A nanobody against a lipoprotein, variant by variant

The starting design was a nanobody of 113 residues, modelled with its CDR2 loop against the strands of a lipoprotein target and its framework against a glycine-rich target loop. All structures here were predicted, and every verdict on binding was computed from them, with nothing measured.

The target sequence: MKAPAFGIAVLISLAALAGCQSSSKPGPGGLAFSSSKAALPTMERVALAANSCWFKSGDSSFKPYRLAPELNSYSGRPRILVVPGNNPGGRPLLVVHAEGNPAKVEAFGPLMGNSLGNRIATDVRRWADGQSDCNAKG

The starting nanobody, numbered sequentially along the chain: EVQLVESGGGVVQPGGSLRLSCVASRISIRKSLMAWYRQTPGNQRDWLATINSFSETAYADSVKGRFTVSRDNAKNTVYLQMNSLRPEDTALYYCRDGNYDYWGQGTLVTVSS

Backbone model:
């Protein structure tokens, strides 16, 4: 009865369909995996490819944002940030970092929660694996 | 076998609070990125919050300021504190392990108006 009774809660959700039609499609929420190399060389590859493929390419999906690399290896956790282009000092919308050898790579932030996050996850995995292509080749 | 078990769901009044738990077994979450999602009928799973292995957090705009994700690595548990609940928060809530791509079974939250 509880689950079927909350089919009435479904009716409430249906009444809010316009509101439940989120502007973002489900993303992976985050990404975590191991690379074959150490953290710094992994993140150097990711940073170069992200700069080239997301920003220098003029990709419209990334036009509202800016890249902020922070590859200072003395911390042991090199990273890149994607920040709002109109507020680069604000909260990062994406953080990609790695730690250790072999590297544990993580990506997280609001961009990982929406549809762009699926592409970000695919690109970061591909680049961390040593490929530099701007498109996921399958 | 790896399992994620959500709990803490229930029926609550609008404006109320609930705290959800996600207990992991057969893996340590200490080095895991963990996320919360919710699903309403119609098979939509919406991302809500993520906490990484360094306890850094990110939130969907729809829940920012109302929901707080946290972790207790000693208990192998991730939490979702949900405040100022609304009828549209009624959903099945899932946790997810980003390292191993595992999902929990879900815990039902009902906010009755």
């Amino acid at each position: 009865m509880k689950a079927p009774a909350f089919g009435i809660a479904v009716l409430i959700s249906l009444a809010a369909l316009a509101g439940c039609q989120s502007s973002s499609k489900p993303g992976p929420g985050g990404l975590a995996f191991s690379s074959s190399k150490a953290a710094l060389p992994t993140m150097e590859r990711v940073a170069l490819a992200a700069n080239s493929c997301w920003f220098k390419s003029g990709d419209s999906s990334f036009k509202p944002y800016r890249l902020a690399p922070e590859l200072n290896s003395y911390s042991g956790r090199p990273r890149i940030l994607v920040v709002p282009g109109n507020n680069p000092g604000g909260r990062p919308l994406l953080v990609v970092h790695a730690e250790g050898n072999p590297a544990k790579v993580e990506a997280f932030g609001p961009l990982m929660g929406n549809s762009l996050g699926n592409r970000i996850a695919t690109d970061v995995r591909r680049w961390a694996d040593g490929q530099s292509d701007c498109n996921a080749k399958g | 076998e790896v399992q994620l078990v959500e709990s803490g769901g229930g029926v609550v009044q609008p404006g109320g609070s609930l705290r959800l738990s996600c207990v992991a077994s057969r893996i340590s979450i200490r080095k895991s990125l963990m996320a919360w999602y919710r699903q309403t009928p119609g098979n939509q799973r919406d991302w809500l919050a993520t906490i990484n292995s360094f306890s850094e957090t990110a939130y969907a705009d729809s829940v920012k300021g109302r929901f707080t994700v946290s972790r207790d690595n000693a208990k192998n548990t991730v939490y979702l504190q949900m405040n100022s609940l609304r009828p549209e928060d009624t959903a099945l809530y899932y946790c997810r392990d980003g390292n191993y791509d595992y999902w929990g079974q879900g815990t039902l939250v009902t906010v009755s108006s």

In CDR2, the binder's S53 hydrogen-bonded to the target's E106, while N52 and E56 lay against the target's F108, A58 against G109, and F54 against R77, H97 and E99. The binder's Y37, T50 and R96 made hydrogen bonds to the backbone of the target loop from G27 to G29. Nearby, binder L33 touched target G30, W47 covered G29, P110 and G113, and N99 met A32. Each variant was made from the baseline, meaning the best design up to that point, and compared with it.

The first variant combined N52S, F54I and A58R in CDR2, and predicted binding was much weaker. These residues had rested on the target's F108, its R77 patch and G109, respectively. The variant found no reliable placement, so there were no new contacts to inspect. A long arginine may have fitted poorly where alanine had lain close to a glycine.

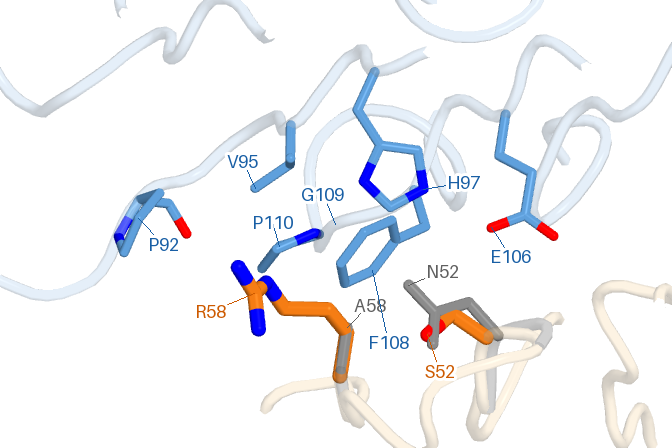
Binder substitutions A58R and N52S laid onto the earlier pose near target F108, G109 and P110, with old side chains gray, new ones orange and target residues blue. These views use one predicted model apiece and draw its polar contacts as dashes; some don't hold up in repeat predictions, and the text doesn't count them.

With E56W and A58Q, computed binding also fell sharply, and the pose became uncertain. Both side chains grew where the binder had met the target's F108 and G109, and position 56 lost its negative charge. Crowding was one plausible cause.

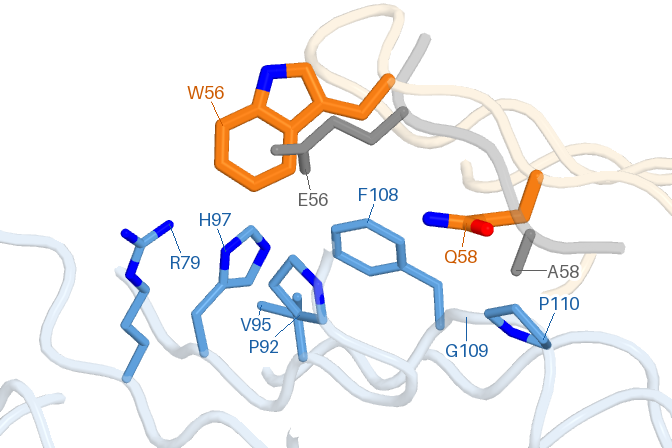
E56W and A58Q beside target R79, F108 and G109.

Pairing F54L with R96L was predicted to be very harmful. Leucine replaced the ring that had lain on target R77, H97 and E99, and in CDR3 another leucine replaced the arginine bonded to the backbone of target P28. A leucine side chain cannot donate that hydrogen bond, but without a dependable pose the blame could not be assigned.

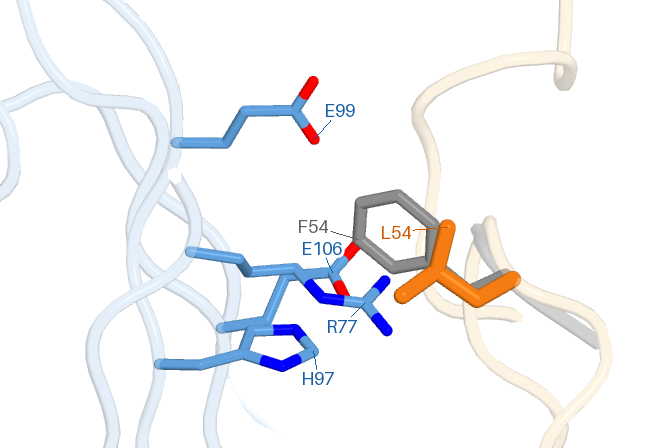
F54L laid onto the earlier pose, with target R77, H97 and E99.

T50H, F54Q and R96L together made predicted binding far weaker, again with no settled complex. Besides altering the contacts at 54 and 96, this put a ring in place of the small threonine bonded to the backbone of target G29. Such a close approach may have left little room for histidine.

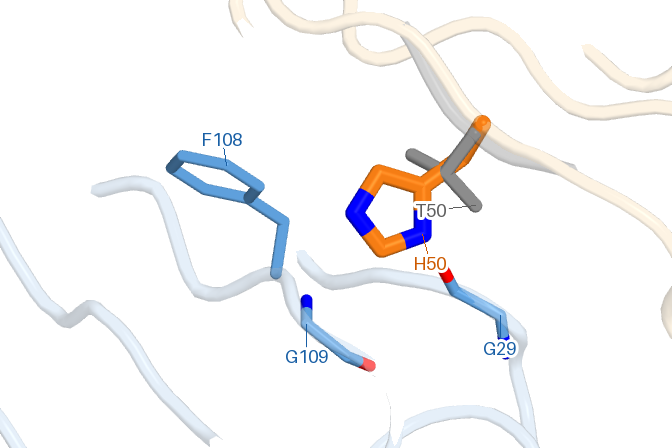
T50H laid onto the earlier pose near target G29, F108 and G109.

Next came F54Y, S55R and A58G, and computed binding dropped steeply. Tyrosine added a hydroxyl to the ring facing target R77, arginine replaced a serine with no steady contact, and glycine removed the methyl group that had touched target G109. No trustworthy pose emerged to show which mattered.

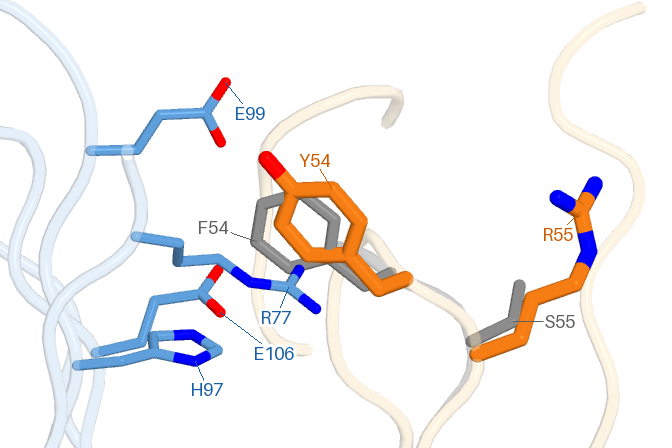
F54Y and S55R laid onto the earlier pose beside target R77, H97 and E99.

N52A with F54T gave stronger predicted binding and became the baseline. Alanine still lay on target F108, and threonine kept R77 and H97 while letting go of E99. Elsewhere, binder L33 gained contact with target E106, and Y37 lost its bonds to G27 and G29. Smaller side chains may have let CDR2 settle more comfortably on the strands, though neither substitution was tested alone.

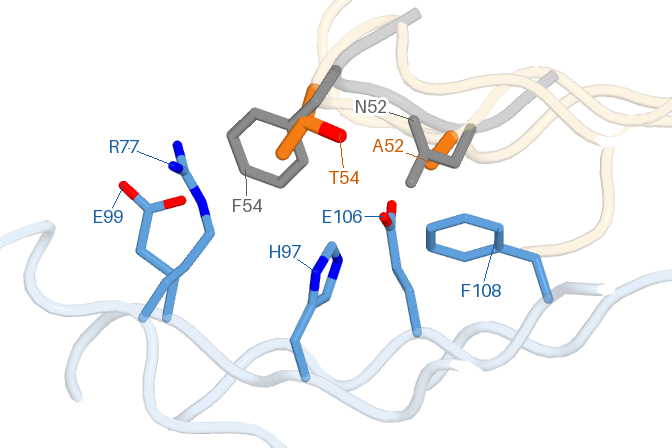
F54T and N52A with target R77, H97 and F108.

On that baseline, S53T and A58G were predicted to be strongly harmful, leaving the binder without a clear position. S53 had held target E106 through both its backbone and its side chain. Threonine kept a hydroxyl, but its extra methyl may have disturbed that geometry, or the loss of alanine against G109 may have been responsible.

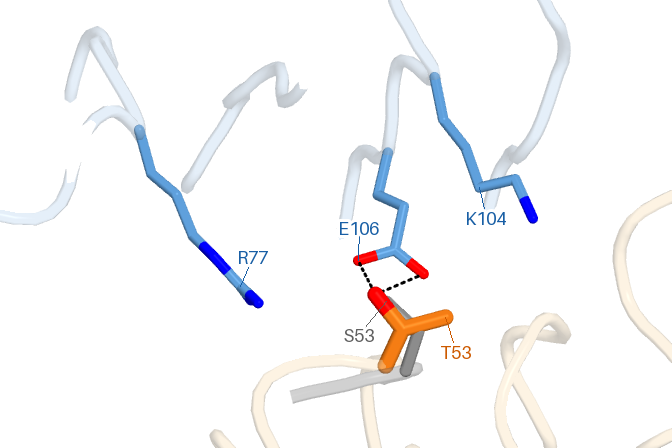
S53T near target R77, K104 and E106.

Predicted binding was also far weaker with K31D, S53N and A58N, and the docking was unresolved. In CDR1, K31 had only grazed target K104 and E106. Aspartate there might have repelled E106, while the asparagines enlarged two small residues that had sat directly against E106 and G109.

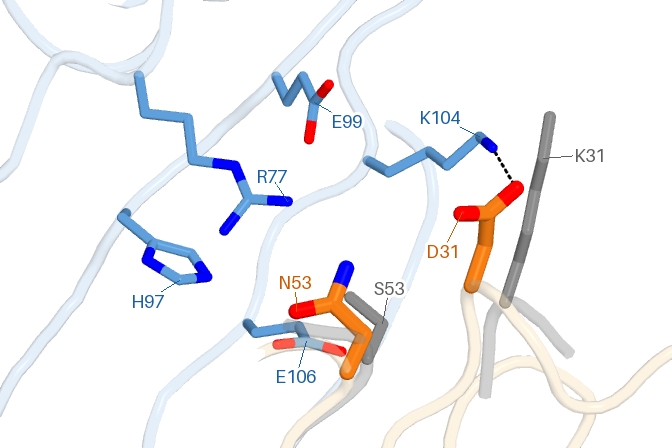
S53N and K31D with target R77, K104 and E106.

S32N and S55G raised computed binding, and both were carried forward. In CDR1, serine had brushed target E106, and asparagine lightly touched K104 as well. Position 55 had no steady contact before or after. The contacts hardly explained the gain, although glycine may have eased the CDR2 turn.

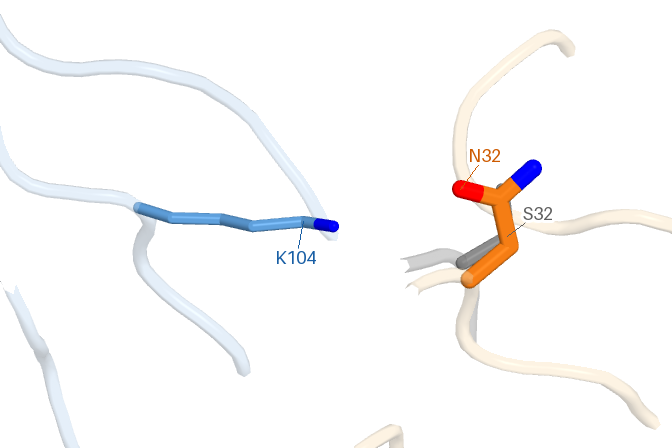
S32N beside target K104.

The combination of N32V, E56N and T57E sent computed binding a long way down, with no credible pose. In the baseline, E56 lay on target F108 and by now also formed a salt bridge with R79, which neutral asparagine could not preserve. That loss seemed the likeliest cause, since N32 had only skimmed K104 and E106, and T57 had scarcely reached R91.

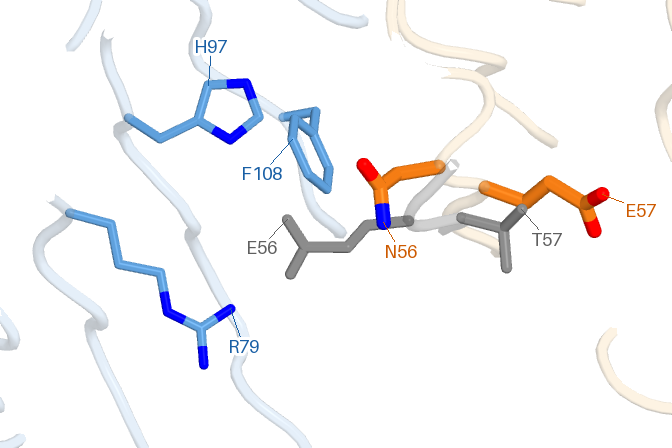
E56N and T57E near target R79, H97 and F108.

In CDR3, G98V, N99S and Y100K were together predicted to be helpful, and this variant became the baseline. Glycine had made only slight contact with target A32, whereas valine packed against L31, a natural hydrophobic partner. Serine at 99 loosened the contact with A32 and grazed E106, and position 100 still had no steady partner. Binder L33 left target G30, and T54 firmed up against H97. The valine was an attractive explanation, but it was not isolated.

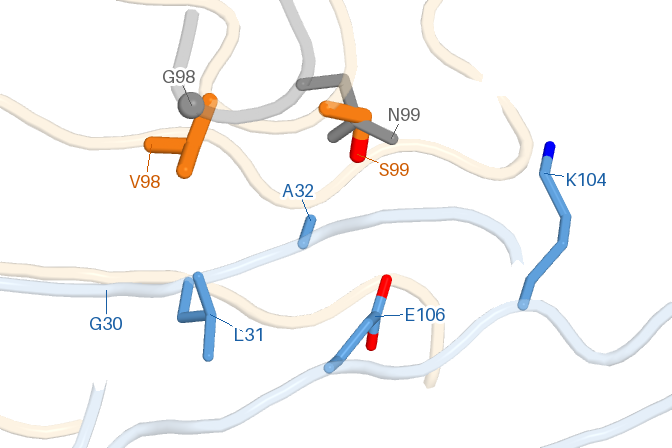
G98V and N99S with target L31, A32 and E106.

L33K, A52N and V98Y left predicted binding much weaker and the complex poorly defined. Lysine put a charge where leucine had lain across target E106 and F108, and tyrosine was far bulkier than the valine on L31. Asparagine at 52 had been compatible with the starting pose, so suspicion fell more on the other two.

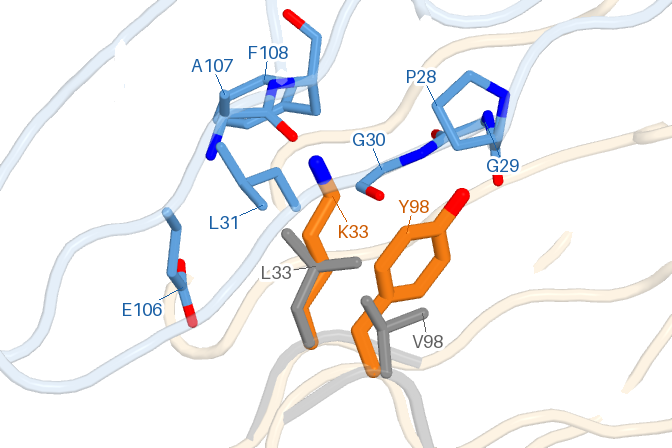
L33K and V98Y laid onto the earlier pose near target L31, E106 and F108.

L33Y with V98F was likewise predicted to do great harm, and no convincing pose remained. Both replacements offered greasy surface, but as large, rigid rings. The spaces against target F108 and L31 may have suited only more compact side chains.

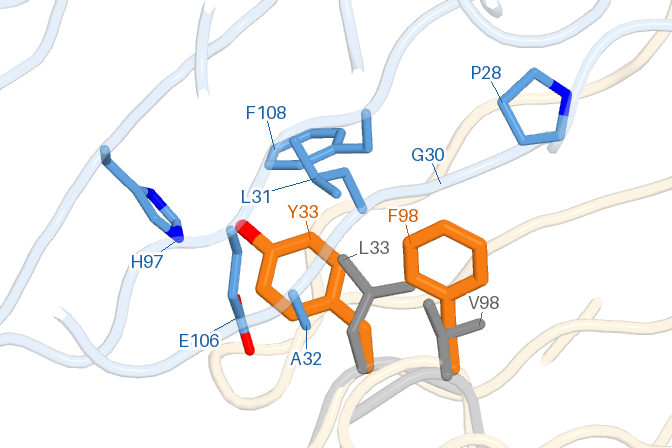
L33Y and V98F laid onto the earlier pose among target L31, A32, E106 and F108.

After S53D and T54N, computed binding went down heavily. The binder moved to a different pose, where D53 formed a salt bridge with target R125 and N54 bonded to the backbone of S34. These replaced the contacts with E106, R77 and H97. Aspartate facing E106 would have set like charges together, which may have driven the move.

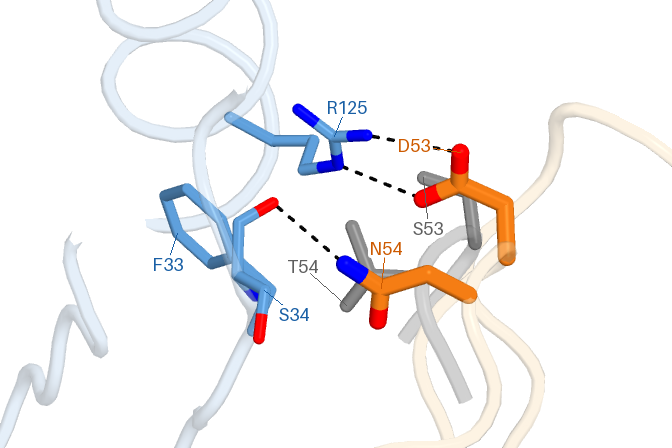
T54N and S53D with the old binder laid onto the new pose, near target F33, S34 and R125.

L33Y and E56I produced far weaker predicted binding, with no dependable placement. Tyrosine again enlarged the residue on target E106 and F108. Isoleucine could in principle have packed on F108, but it could not pair with R79.

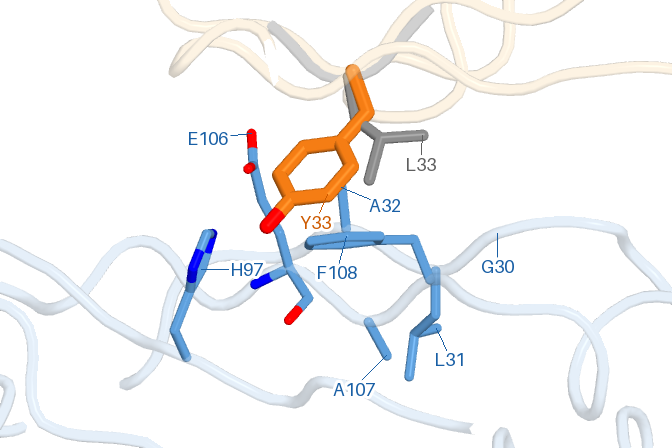
L33Y laid onto the earlier pose near target G30, E106 and F108.

The best design overall therefore carried S32N, N52A, F54T, S55G, G98V, N99S and Y100K. Its predicted binding was much stronger than that of the start, and its interface was modelled with confidence.

Its sequence: EVQLVESGGGVVQPGGSLRLSCVASRISIRKNLMAWYRQTPGNQRDWLATIASTGETAYADSVKGRFTVSRDNAKNTVYLQMNSLRPEDTALYYCRDVSKDYWGQGTLVTVSS

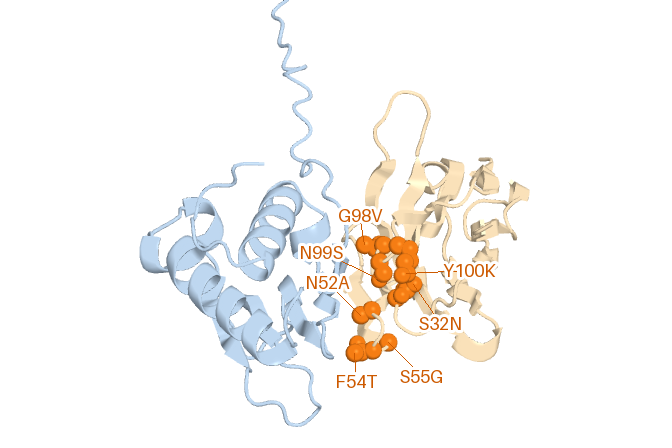
The whole final complex, with the target pale blue, the binder pale orange and side chains that differ from the start as orange spheres.

For this target, the predictions favored a compact CDR2 against the strands: serine at 53 to hydrogen-bond with target E106, glutamate at 56 to pair with R79 and lie on F108, alanines at 52 and 58 against F108 and G109, and threonine at 54 against R77 and H97. They also favored modest aliphatic side chains alongside, with L33 on target E106 and F108 and V98 on L31. The binder's Y37, W47 and T50 supplied hydrogen bonds to the backbone of target P28 and G29, with W47 also covering P110 and G113.

The predictions disfavored variants with aromatic rings at 33 or 98, without the acid at 56, or with a replacement for S53 or A58. Since substitutions always came in groups, these were recurring patterns, and no single position's effect was established on its own.